# Substitutions in an antibody Fv directed at a DUF4911 domain-containing protein

The target is a DUF4911 domain-containing protein from a Clostridiales bacterium.

Target sequence: MRSLEVLRRRTQLGDTDCTLVYFITVDDIADAATELRFESYGVGITICERDETAVVRCVTQSSLSVFELVRKLHDHTVTPVTVADVVYDWLACCEAAS

Starting Fv sequence: VH: QVQLQESGPGLVAPSQSLSITCTVSGFSLTSYSVNWVRQPPGKGLEWLGMIYLAGVTEYNSALKSRLSISKDNSKSQVFLKMNSLHTDDTARYYCARSEDSTINYWGQGTTLTVSS VL: DIVLTQSPASLSASVGETVTITCRASGNVRKWLAWYQQKQGKSPQLLVYSASKLADGVPSRFSGSGSGTQYSLKINSLQPEDFGSYYCQHDLDPPFTFGGGTKLEIK

Computed backbone of the complex, before any changes:
């Protein structure tokens, strides 16, 4: 698993000033049944000042979709505590459309 | 150790395009963001834009339609392109590395003159 | 976009004096404010980050302070090498705008 920072923003959580780092994860997948190799992308959020990180791995195979998701997480100031719920709601919406 | 060096055309006619290359050393473009800043003669600093580690870009709101920032991580190069140049774009152009969004290393800058 | 207003625009002072430069933000920047020094003909250099933290190698006669929308850079006991221009910049969210600058001259 590799990760790469995409965006960051500063905000106030409670009375504390925080820096949130929004990143993608990349997992190299080998499907033994099909012998296909591909990249699977996830998302993650770190609160730097609290050393608090949450990751949701293997969300999509589309790099375009994962960057759009990370932008949405960033724009709505999603936090580590809630990121899994937000991603699963996004998947329920986007999987129906795919 | 950390070094940024700008290279550009020096003199360009109005309505033409500017391309400036920032060559970096002592750090990886996958670990630090890079900003572009300009300074007209005798005037202050103006932030132009930046490129994040993953290649996402942000731009000065007033200049956004004319600017494009890109990079080549393998060549350690960041590129600034600006279209539809005016004489008001005459300035010294800097690239600068950020750590945690604060610029902490600057290039020496390269001067662009826009004149007929 | 957050606008940073520096004052004064220019300032004359003698070696040994203490001066204060101010930076007012159009919105709360929550201490995400930096100060830069630019000597004539040179690139800017970071002096202060996070409103009050000195960058490496910066003399202790420099100090930053402030919160919310009001920030200051204080230079105690001016030295000949301190004359030049000073800029504030916020790094809350892009665009990371600069203040208009303050030129510090020898009286």
């Amino acid at each position: 698993m590799r990760s790469l920072e995409v965006l960051r923003r500063r905000t106030q959580l409670g009375d504390t000033d925080c820096t949130l780092v929004y990143f993608i994860t990349v997992d190299d997948i080998a499907d033994a049944a099909t012998e296909l190799r591909f990249e699977s992308y996830g998302v993650g959020i770190t609160i730097c000042e609290r050393d608090e990180t949450a990751v949701v791995r293997c969300v999509t195979q589309s790099s375009l979709s994962v960057f759009e998701l990370v932008r949405k997480l960033h724009d709505h100031t999603v936090t580590p505590v809630t990121v899994a719920d937000v991603v699963y709601d996004w998947l329920a919406c986007c999987e129906a459309a795919s | 150790q950390v070094q940024l060096q700008e290279s550009g055309p020096g003199l360009v006619a109005p309505s033409q395009s500017l391309s400036i290359t920032c060559t970096v050393s002592g750090f990886s473009l996958t670990s630090y963001s890079v900003n572009w800043v300009r300074q007209p003669p005798g005037k202050g600093l103006e932030w132009l834009g930046m490129i994040y580690l993953a290649g996402v870009t942000e731009y000065n709101s007033a200049l956004k339609s004319r600017l494009s920032i890109s990079k080549d991580n393998s060549k350690s190069q960041v590129f600034l392109k600006m279209n539809s140049l005016h004489t008001d774009d005459t300035a010294r152009y800097y690239c600068a590395r950020s750590e945690d969004s604060t610029i902490n290393y600057w290039g020496q800058g390269t001067t662009l003159t826009v004149s007929s | 976009d957050i606008v940073l207003t520096q004052s004064p625009a220019s300032l004359s002072a003698s070696v040994g004096e203490t001066v204060t430069i101010t930076c007012r933000a159009s919105g709360n920047v929550r201490k995400w404010l930096a100060w830069y020094q630019q000597k004539q003909g040179k690139s800017p250099q970071l002096l202060v980050y996070s409103a009050s933290k000195l960058a490496d190698g910066v003399p202790s006669r420099f100090s930053g302070s402030g919160s919310g929308t009001q920030y200051s850079l204080k230079i105690n006991s001016l030295q000949p090498e301190d004359f030049g221009s000073y800029y504030c910049q916020h790094d809350l969210d892009p665009p990371f705008t600069f203040g208009g600058g303050t030129k510090l001259e020898i009286k």

All structures and binding effects described here are computed, not measured.

## H:Leu53 to Phe, L:Arg30 to Lys, L:Asp93 to Phe

These substitutions greatly reduce predicted binding relative to the starting design. (H: and L: mark the heavy and light chains, target residues have no prefix, and each chain is numbered sequentially.) Originally, H:Leu53 in CDR-H2 rests against Glu5, L:Arg30 in CDR-L1 contacts Thr11 and hydrogen-bonds to the Arg10 backbone, and L:Asp93 in CDR-L3 grazes Arg9 and Arg10. The variant cannot be placed reliably on the target, leaving the cause unresolved.

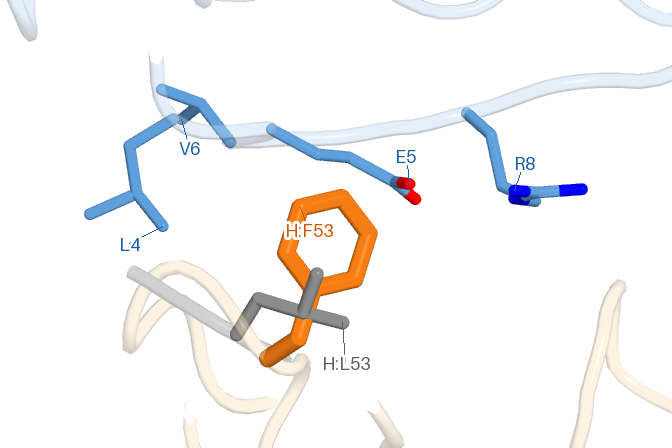
H:Leu53 to Phe is overlaid on the earlier pose near Leu4 and Glu5, with the old side chain gray, the new one orange and target residues blue. In every panel, a dashed line is a polar contact in that particular model; the description keeps to bonds found in a majority of the models.

## H:Tyr52 to Phe, H:Glu58 to Gln, L:Arg30 to Pro

Predicted binding is sharply reduced, and no dependable complex emerges. In CDR-H2, H:Tyr52 loses its hydroxyl from a ring that lies against Leu7, and H:Glu58 loses the charge that pairs with helical Arg71. Proline cannot reproduce the long reach of L:Arg30.

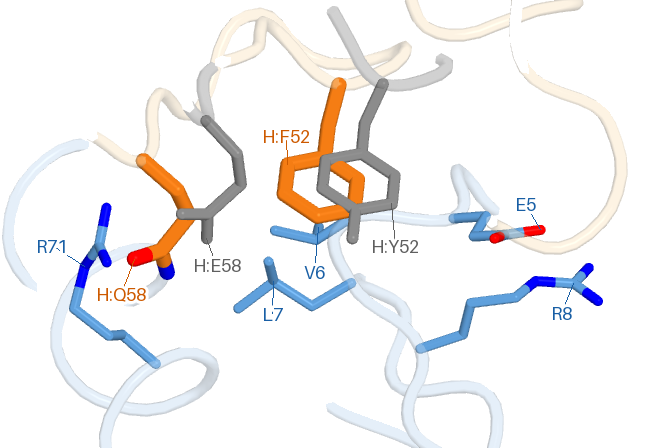
H:Tyr52 to Phe and H:Glu58 to Gln are shown with Leu7 and Arg71.

## H:Tyr52 to Phe, H:Val56 to Ala, L:Arg30 to Thr

This variant also has much reduced predicted binding. H:Tyr52 and H:Val56 in CDR-H2 initially share contact with Leu7 on a target strand. Alanine offers that leucine less nonpolar surface, and threonine may fall short of Arg10, but the new geometry is uncertain.

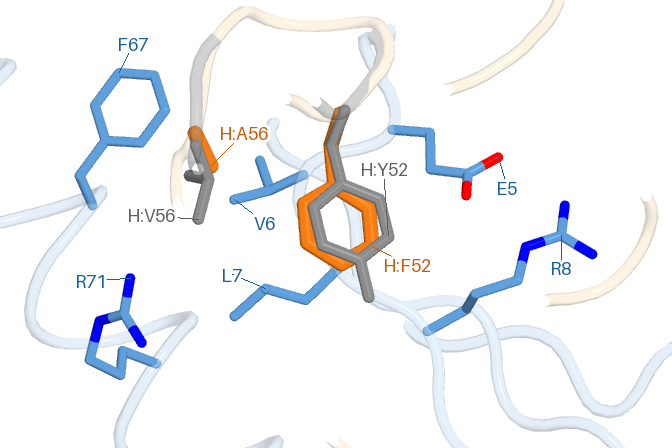
H:Tyr52 to Phe and H:Val56 to Ala appear with Val6, Leu7 and Phe67.

## H:Ser101 to Arg, L:Asp91 to Gly, L:Leu92 to His

A large reduction in predicted binding follows. Beforehand, L:Asp91 in CDR-L3 holds Arg10 through a salt bridge and a backbone hydrogen bond, while L:Leu92 and CDR-H3 residue H:Ser101 only brush it. Adding a positive charge and removing a negative one may repel Arg8 and Arg10, although no trustworthy pose is available to check this.

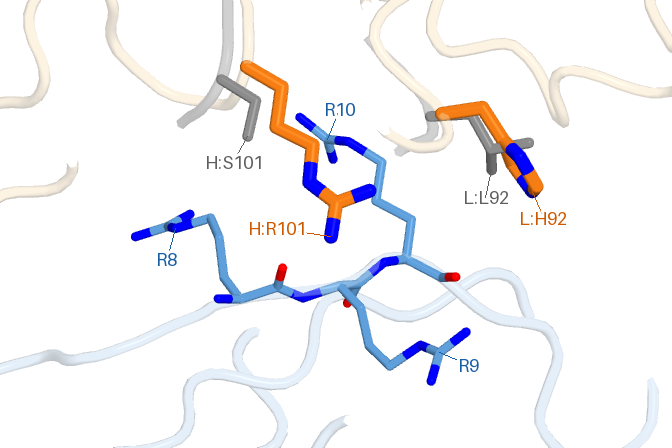
H:Ser101 to Arg and L:Leu92 to His are overlaid on the earlier pose beside Arg8, Arg9 and Arg10.

## H:Ser31 to Lys, H:Ser98 to Asp, H:Ser101 to Trp

Predicted binding is improved, making this the best design so far. Where serine hardly reaches the target, H:Trp101 lies against Arg8 and Arg10, plausibly because a broad aromatic ring suits arginine's flat, charged group. H:Lys31 in CDR-H1 and H:Asp98 in CDR-H3 make no lasting contact but could contribute indirectly. The L:Leu92 backbone gains a hydrogen bond to Arg10, while H:Glu58 loses its salt bridge to Arg71.

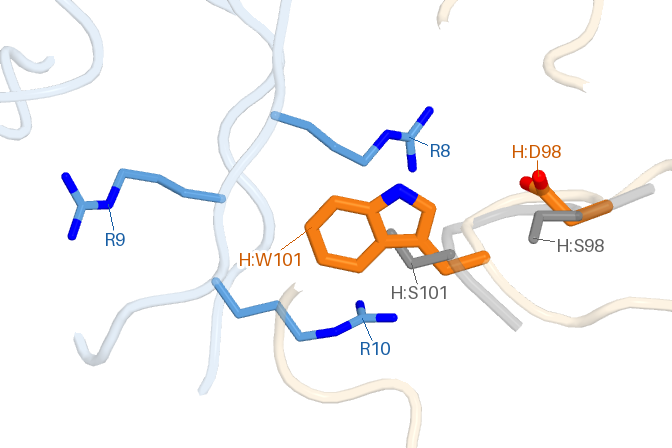
H:Ser101 to Trp and H:Ser98 to Asp are shown with Arg8, Arg9 and Arg10.

## H:Tyr52 to His, H:Asp100 to Glu, L:Arg30 to Trp

Against the new best design, predicted binding is strongly reduced, with no reliable placement. H:Asp100 in CDR-H3 pairs with Arg8 and hydrogen-bonds to Arg10 through its backbone, an arrangement the longer glutamate may disturb. L:Arg30, which now touches Gln12 and pairs with Asp17, loses its charge, and H:His52 presents a smaller, more polar ring.

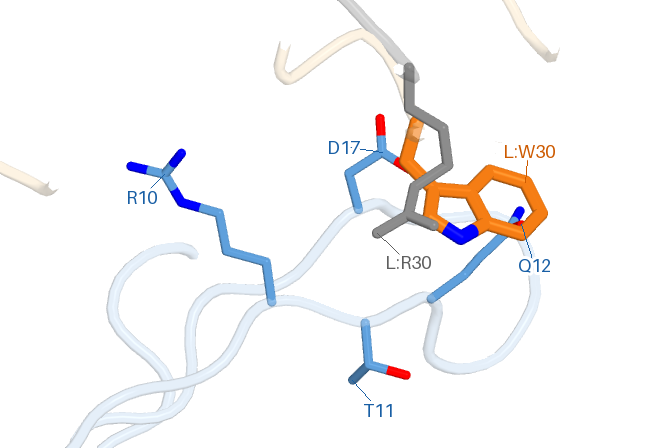
L:Arg30 to Trp appears with Arg10, Gln12 and Asp17.

## H:Asp100 to Tyr, H:Trp101 to Ser, L:Leu92 to Gln

Together these greatly reduce predicted binding and leave the complex poorly defined. The variant removes both the carboxylate that pairs with Arg8 and the ring that covers Arg8 and Arg10. L:Leu92 bonds to Arg10 through its backbone, so its replacement is harder to interpret.

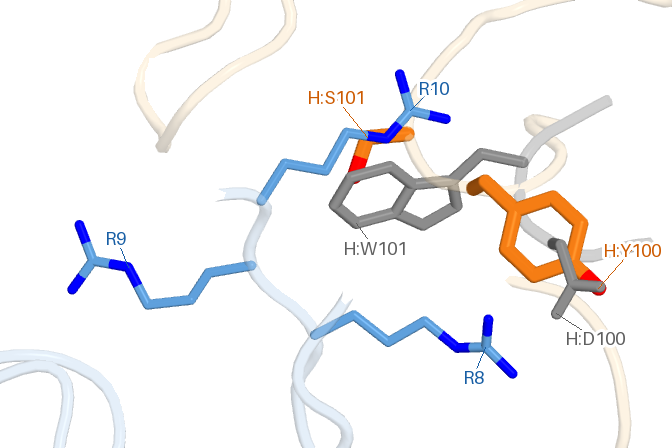
H:Asp100 to Tyr and H:Trp101 to Ser are drawn beside Arg8 and Arg10.

## H:Asp100 to Tyr, L:Leu92 to Ile, L:Asp93 to Glu

Predicted binding is again much reduced. H:Tyr100 keeps the backbone hydrogen bond to Arg10 but forfeits the Arg8 salt bridge, a likely cost. L:Ile92 loses its hydrogen bond to Arg10, and L:Glu93 has no persistent contact. L:Arg30 gains a hydrogen bond to Gln12, apparently too little to compensate.

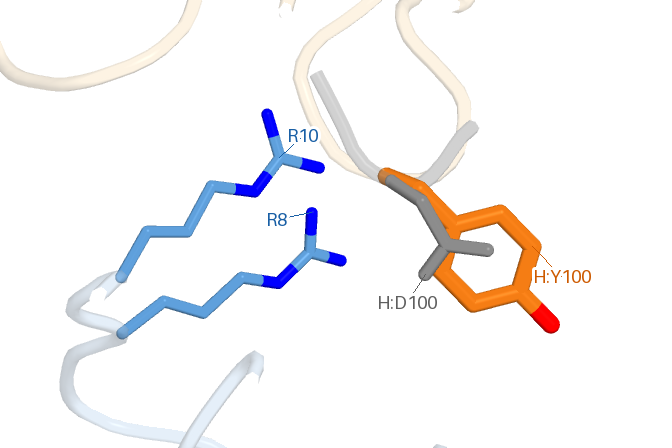
H:Asp100 to Tyr is shown with Arg8 and Arg10.

## H:Leu53 to Pro, H:Glu99 to Thr, L:Leu92 to Asp

Predicted binding is greatly improved, and all three substitutions are carried forward. H:Pro53 retains leucine's contacts with Leu4 and Glu5 and may stiffen CDR-H2. New contacts join H:Thr30 to Leu4, H:Tyr52 to Glu5 and L:Asp93 to Arg9, while L:Arg30 loses its Asp17 salt bridge. L:Asp92 merely skims Arg10 in place of the earlier hydrogen bond, though its charge may suit this basic patch. H:Thr99 in CDR-H3, like the glutamate, has no stable contact. The individual contributions cannot be separated.

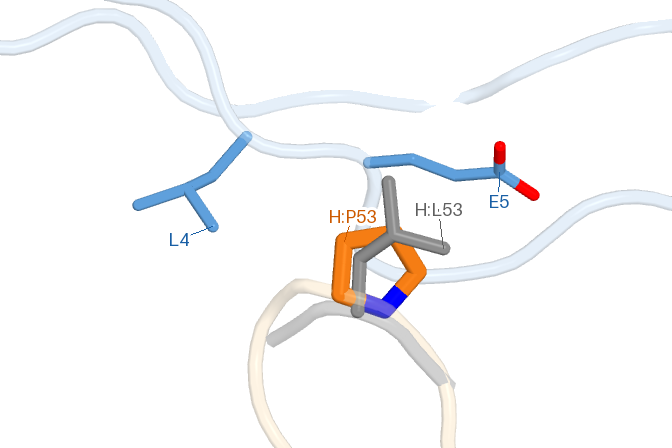
H:Leu53 to Pro appears beside Leu4 and Glu5.

## H:Trp101 to Phe, L:Arg30 to Ile, L:Asp91 to Ser

Compared with the updated best design, predicted binding is sharply reduced. H:Phe101 contacts Arg8 but no longer Arg10, L:Ile30 leaves Arg10 and only grazes Gln12, and L:Ser91 hydrogen-bonds to Arg10 without a salt bridge. L:Asp93 also releases Arg9 and Arg10. A less enclosed Arg10 may outweigh the restored pairing of H:Glu58 with Arg71.

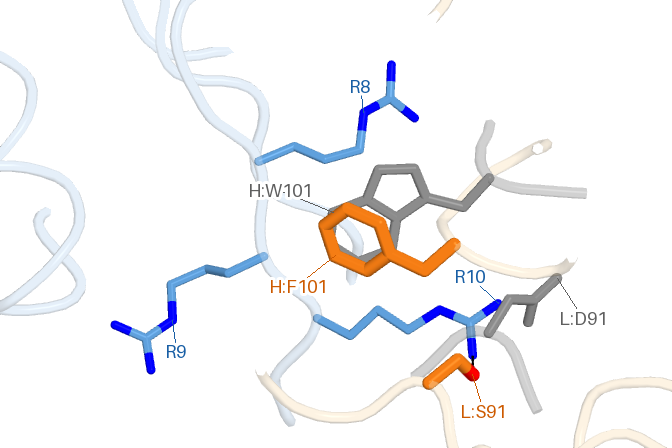
H:Trp101 to Phe and L:Asp91 to Ser are shown with Arg8, Arg9 and Arg10.

## H:Tyr52 to Phe, H:Val56 to Asn, H:Asp100 to Ser

The result is a large reduction in predicted binding. Whereas H:Tyr52 spans Glu5, Val6 and Leu7, phenylalanine contacts only Val6. H:Asn56 trades Leu7 for Val6 and Phe67, hydrogen-bonding to the Val6 backbone. H:Ser100 offers Arg8 only a hydrogen bond, and H:Trp101 slips off Arg10. Uncovering Leu7 and loosening the arginine contacts probably both matter, even though H:Glu58 regains Arg71.

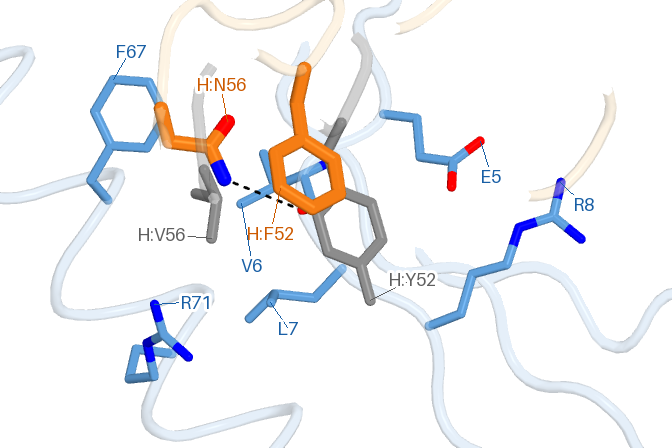
H:Val56 to Asn and H:Tyr52 to Phe are drawn with Val6, Leu7 and Phe67.

## H:Lys31 to Arg, H:Asp100 to Leu, H:Trp101 to Tyr

This combination strongly reduces predicted binding. H:Leu100 contacts Cys48 instead of the arginines, and H:Tyr101 exchanges packing against Arg8 and Arg10 for hydrogen bonds to Arg10 and Glu49. H:Arg31 loses lysine's faint contact with Ser3. H:Asp98 takes over the Arg8 salt bridge, but the rearranged interface seems a poorer fit.

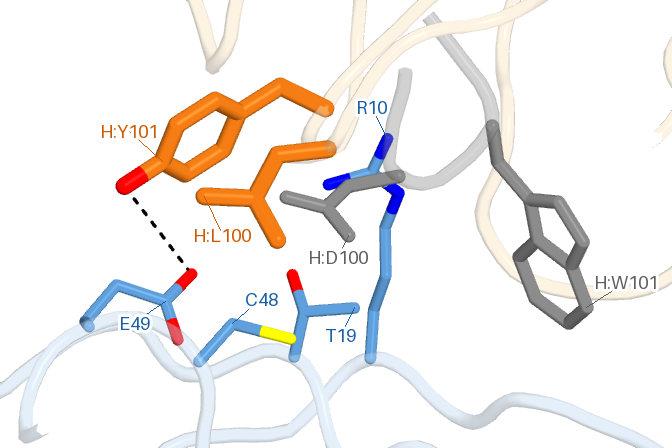
H:Trp101 to Tyr and H:Asp100 to Leu appear near Arg10, Cys48 and Glu49, with the old binder overlaid on the new pose.

## H:Tyr52 to Phe, H:Ala54 to Thr, H:Asp100 to Glu

Predicted binding is greatly reduced, with no convincing bound structure. H:Ala54 in CDR-H2 nestles among Leu4, Val6 and Phe67 and forms a backbone-to-backbone hydrogen bond with Glu5. Branched threonine may crowd this site, although both accompanying substitutions also occur in earlier unfavorable variants.

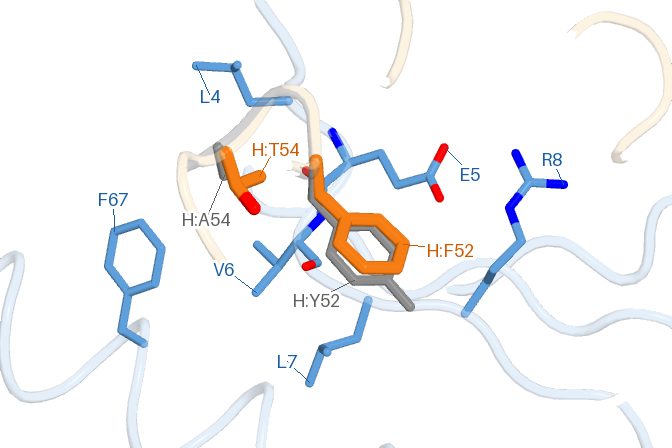
H:Tyr52 to Phe and H:Ala54 to Thr are overlaid on the earlier pose near Leu4, Val6 and Phe67.

## H:Thr30 to Ser, L:Arg30 to Pro, L:Lys31 to Asp

Here predicted binding is reduced, though less severely. Lacking threonine's methyl group, H:Ser30 in CDR-H1 scarcely reaches Leu4. L:Pro30 gives up Arg10 and just brushes Asp17, while neither L:Lys31 nor L:Asp31 in CDR-L1 steadily engages the target. The lost packing may outweigh a new hydrogen bond from the L:Asp92 backbone to Arg10.

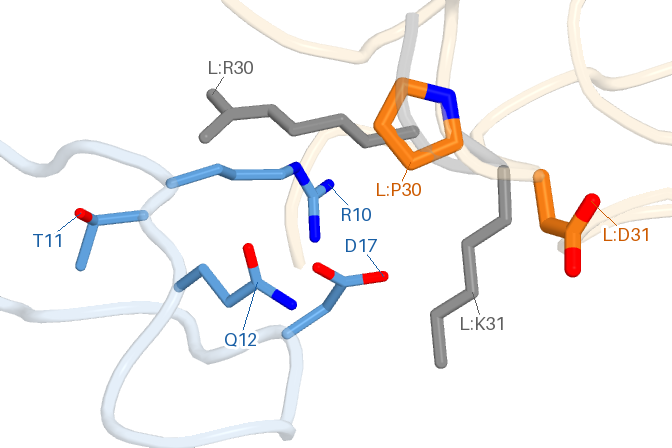
L:Arg30 to Pro and L:Lys31 to Asp are shown with Arg10 and Asp17.

## H:Val34 to Met, L:Asp91 to Ile, L:Pro94 to Phe

These substitutions improve predicted binding and are retained. L:Ile91 keeps the backbone hydrogen bond to Arg10 but loses the salt bridge. H:Asp100 now pairs with both Arg8 and Arg10, which may compensate. H:Tyr52 gains a hydrogen bond to the Arg8 backbone, while L:Asp93 loses its hold on Arg9 and Arg10. H:Met34 in CDR-H1 and L:Phe94 in CDR-L3 lack steady target contacts, as do their predecessors, so any effect of theirs is presumably indirect.

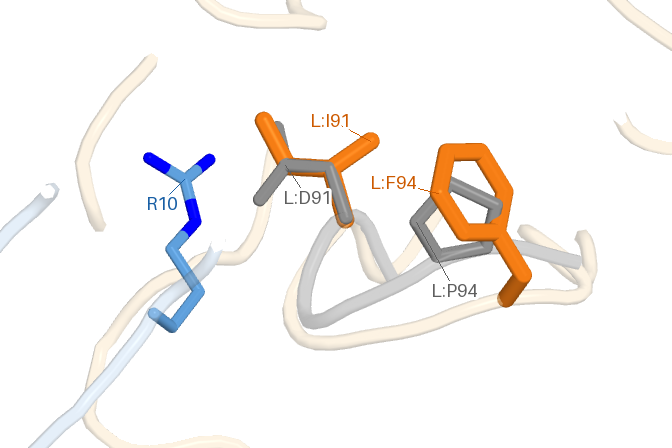
L:Asp91 to Ile and L:Pro94 to Phe appear with Arg10.

## H:Tyr52 to Arg, H:Ala54 to Gln, L:Trp32 to Tyr

Relative to the best design so far, predicted binding is sharply reduced, and the pose is uncertain. H:Arg52 replaces the ring lying along Glu5, Val6 and Leu7 with a positive charge near Arg8. H:Gln54 may be too large for alanine's nonpolar niche. In CDR-L1, tyrosine offers less surface than L:Trp32 presents to Arg10 and Asp17.

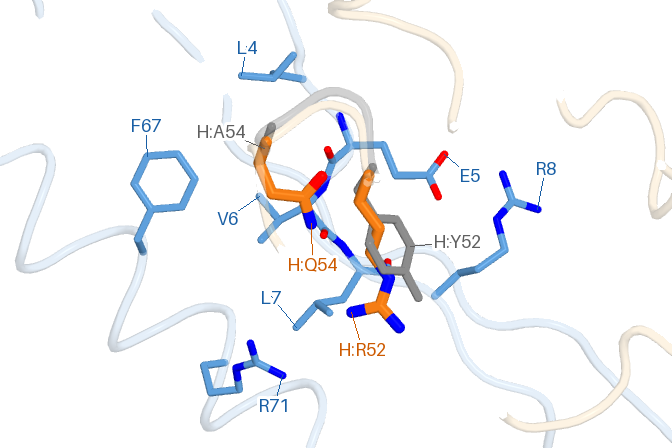
H:Ala54 to Gln and H:Tyr52 to Arg are overlaid on the earlier pose with Val6, Leu7, Arg8 and Phe67.

## Final design and target preferences

The best design overall combines H:Ser31 to Lys, H:Val34 to Met, H:Leu53 to Pro, H:Ser98 to Asp, H:Glu99 to Thr, H:Ser101 to Trp, L:Asp91 to Ile, L:Leu92 to Asp and L:Pro94 to Phe. Its predicted binding is greatly improved over the start, and its interface is modelled with confidence.

Final Fv sequence: VH: QVQLQESGPGLVAPSQSLSITCTVSGFSLTKYSMNWVRQPPGKGLEWLGMIYPAGVTEYNSALKSRLSISKDNSKSQVFLKMNSLHTDDTARYYCARDTDWTINYWGQGTTLTVSS VL: DIVLTQSPASLSASVGETVTITCRASGNVRKWLAWYQQKQGKSPQLLVYSASKLADGVPSRFSGSGSGTQYSLKINSLQPEDFGSYYCQHIDDFPFTFGGGTKLEIK

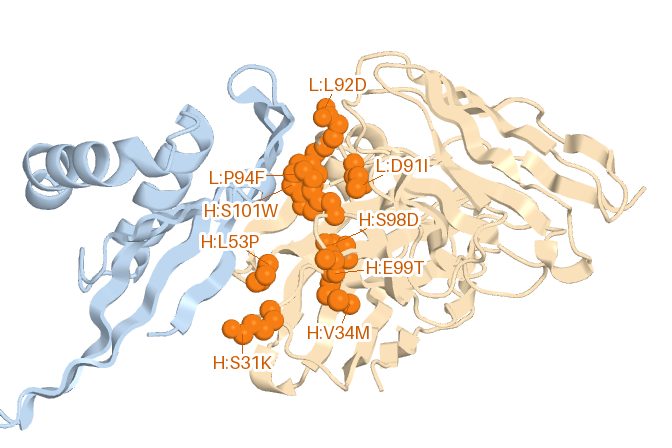
The final complex shows the target in pale blue and the binder in pale orange, with side chains that differ from the start as orange spheres.

The predictions favor a binder that follows the target strand from Leu4 to Arg10. Its largely nonpolar first half suits a small H:Ala54 bonded backbone to backbone with Glu5, an adjacent H:Pro53, and H:Tyr52 and H:Val56 covering Leu7. Arg8 and Arg10 suit a short acidic side chain at H:Asp100 and broad aromatic rings at H:Trp101 and L:Trp32, with L:Arg30 alongside at Asp17. L:Ile91 contributes through its backbone, so a charge there appears dispensable, as does the salt bridge to Arg71.

Because substitutions always come in groups, these preferences remain inferences. With that limit, the predictions argue against enlarging H:Ala54, uncovering Leu7, shrinking either tryptophan, or replacing H:Tyr52, H:Asp100 or L:Arg30, even with chemically similar residues.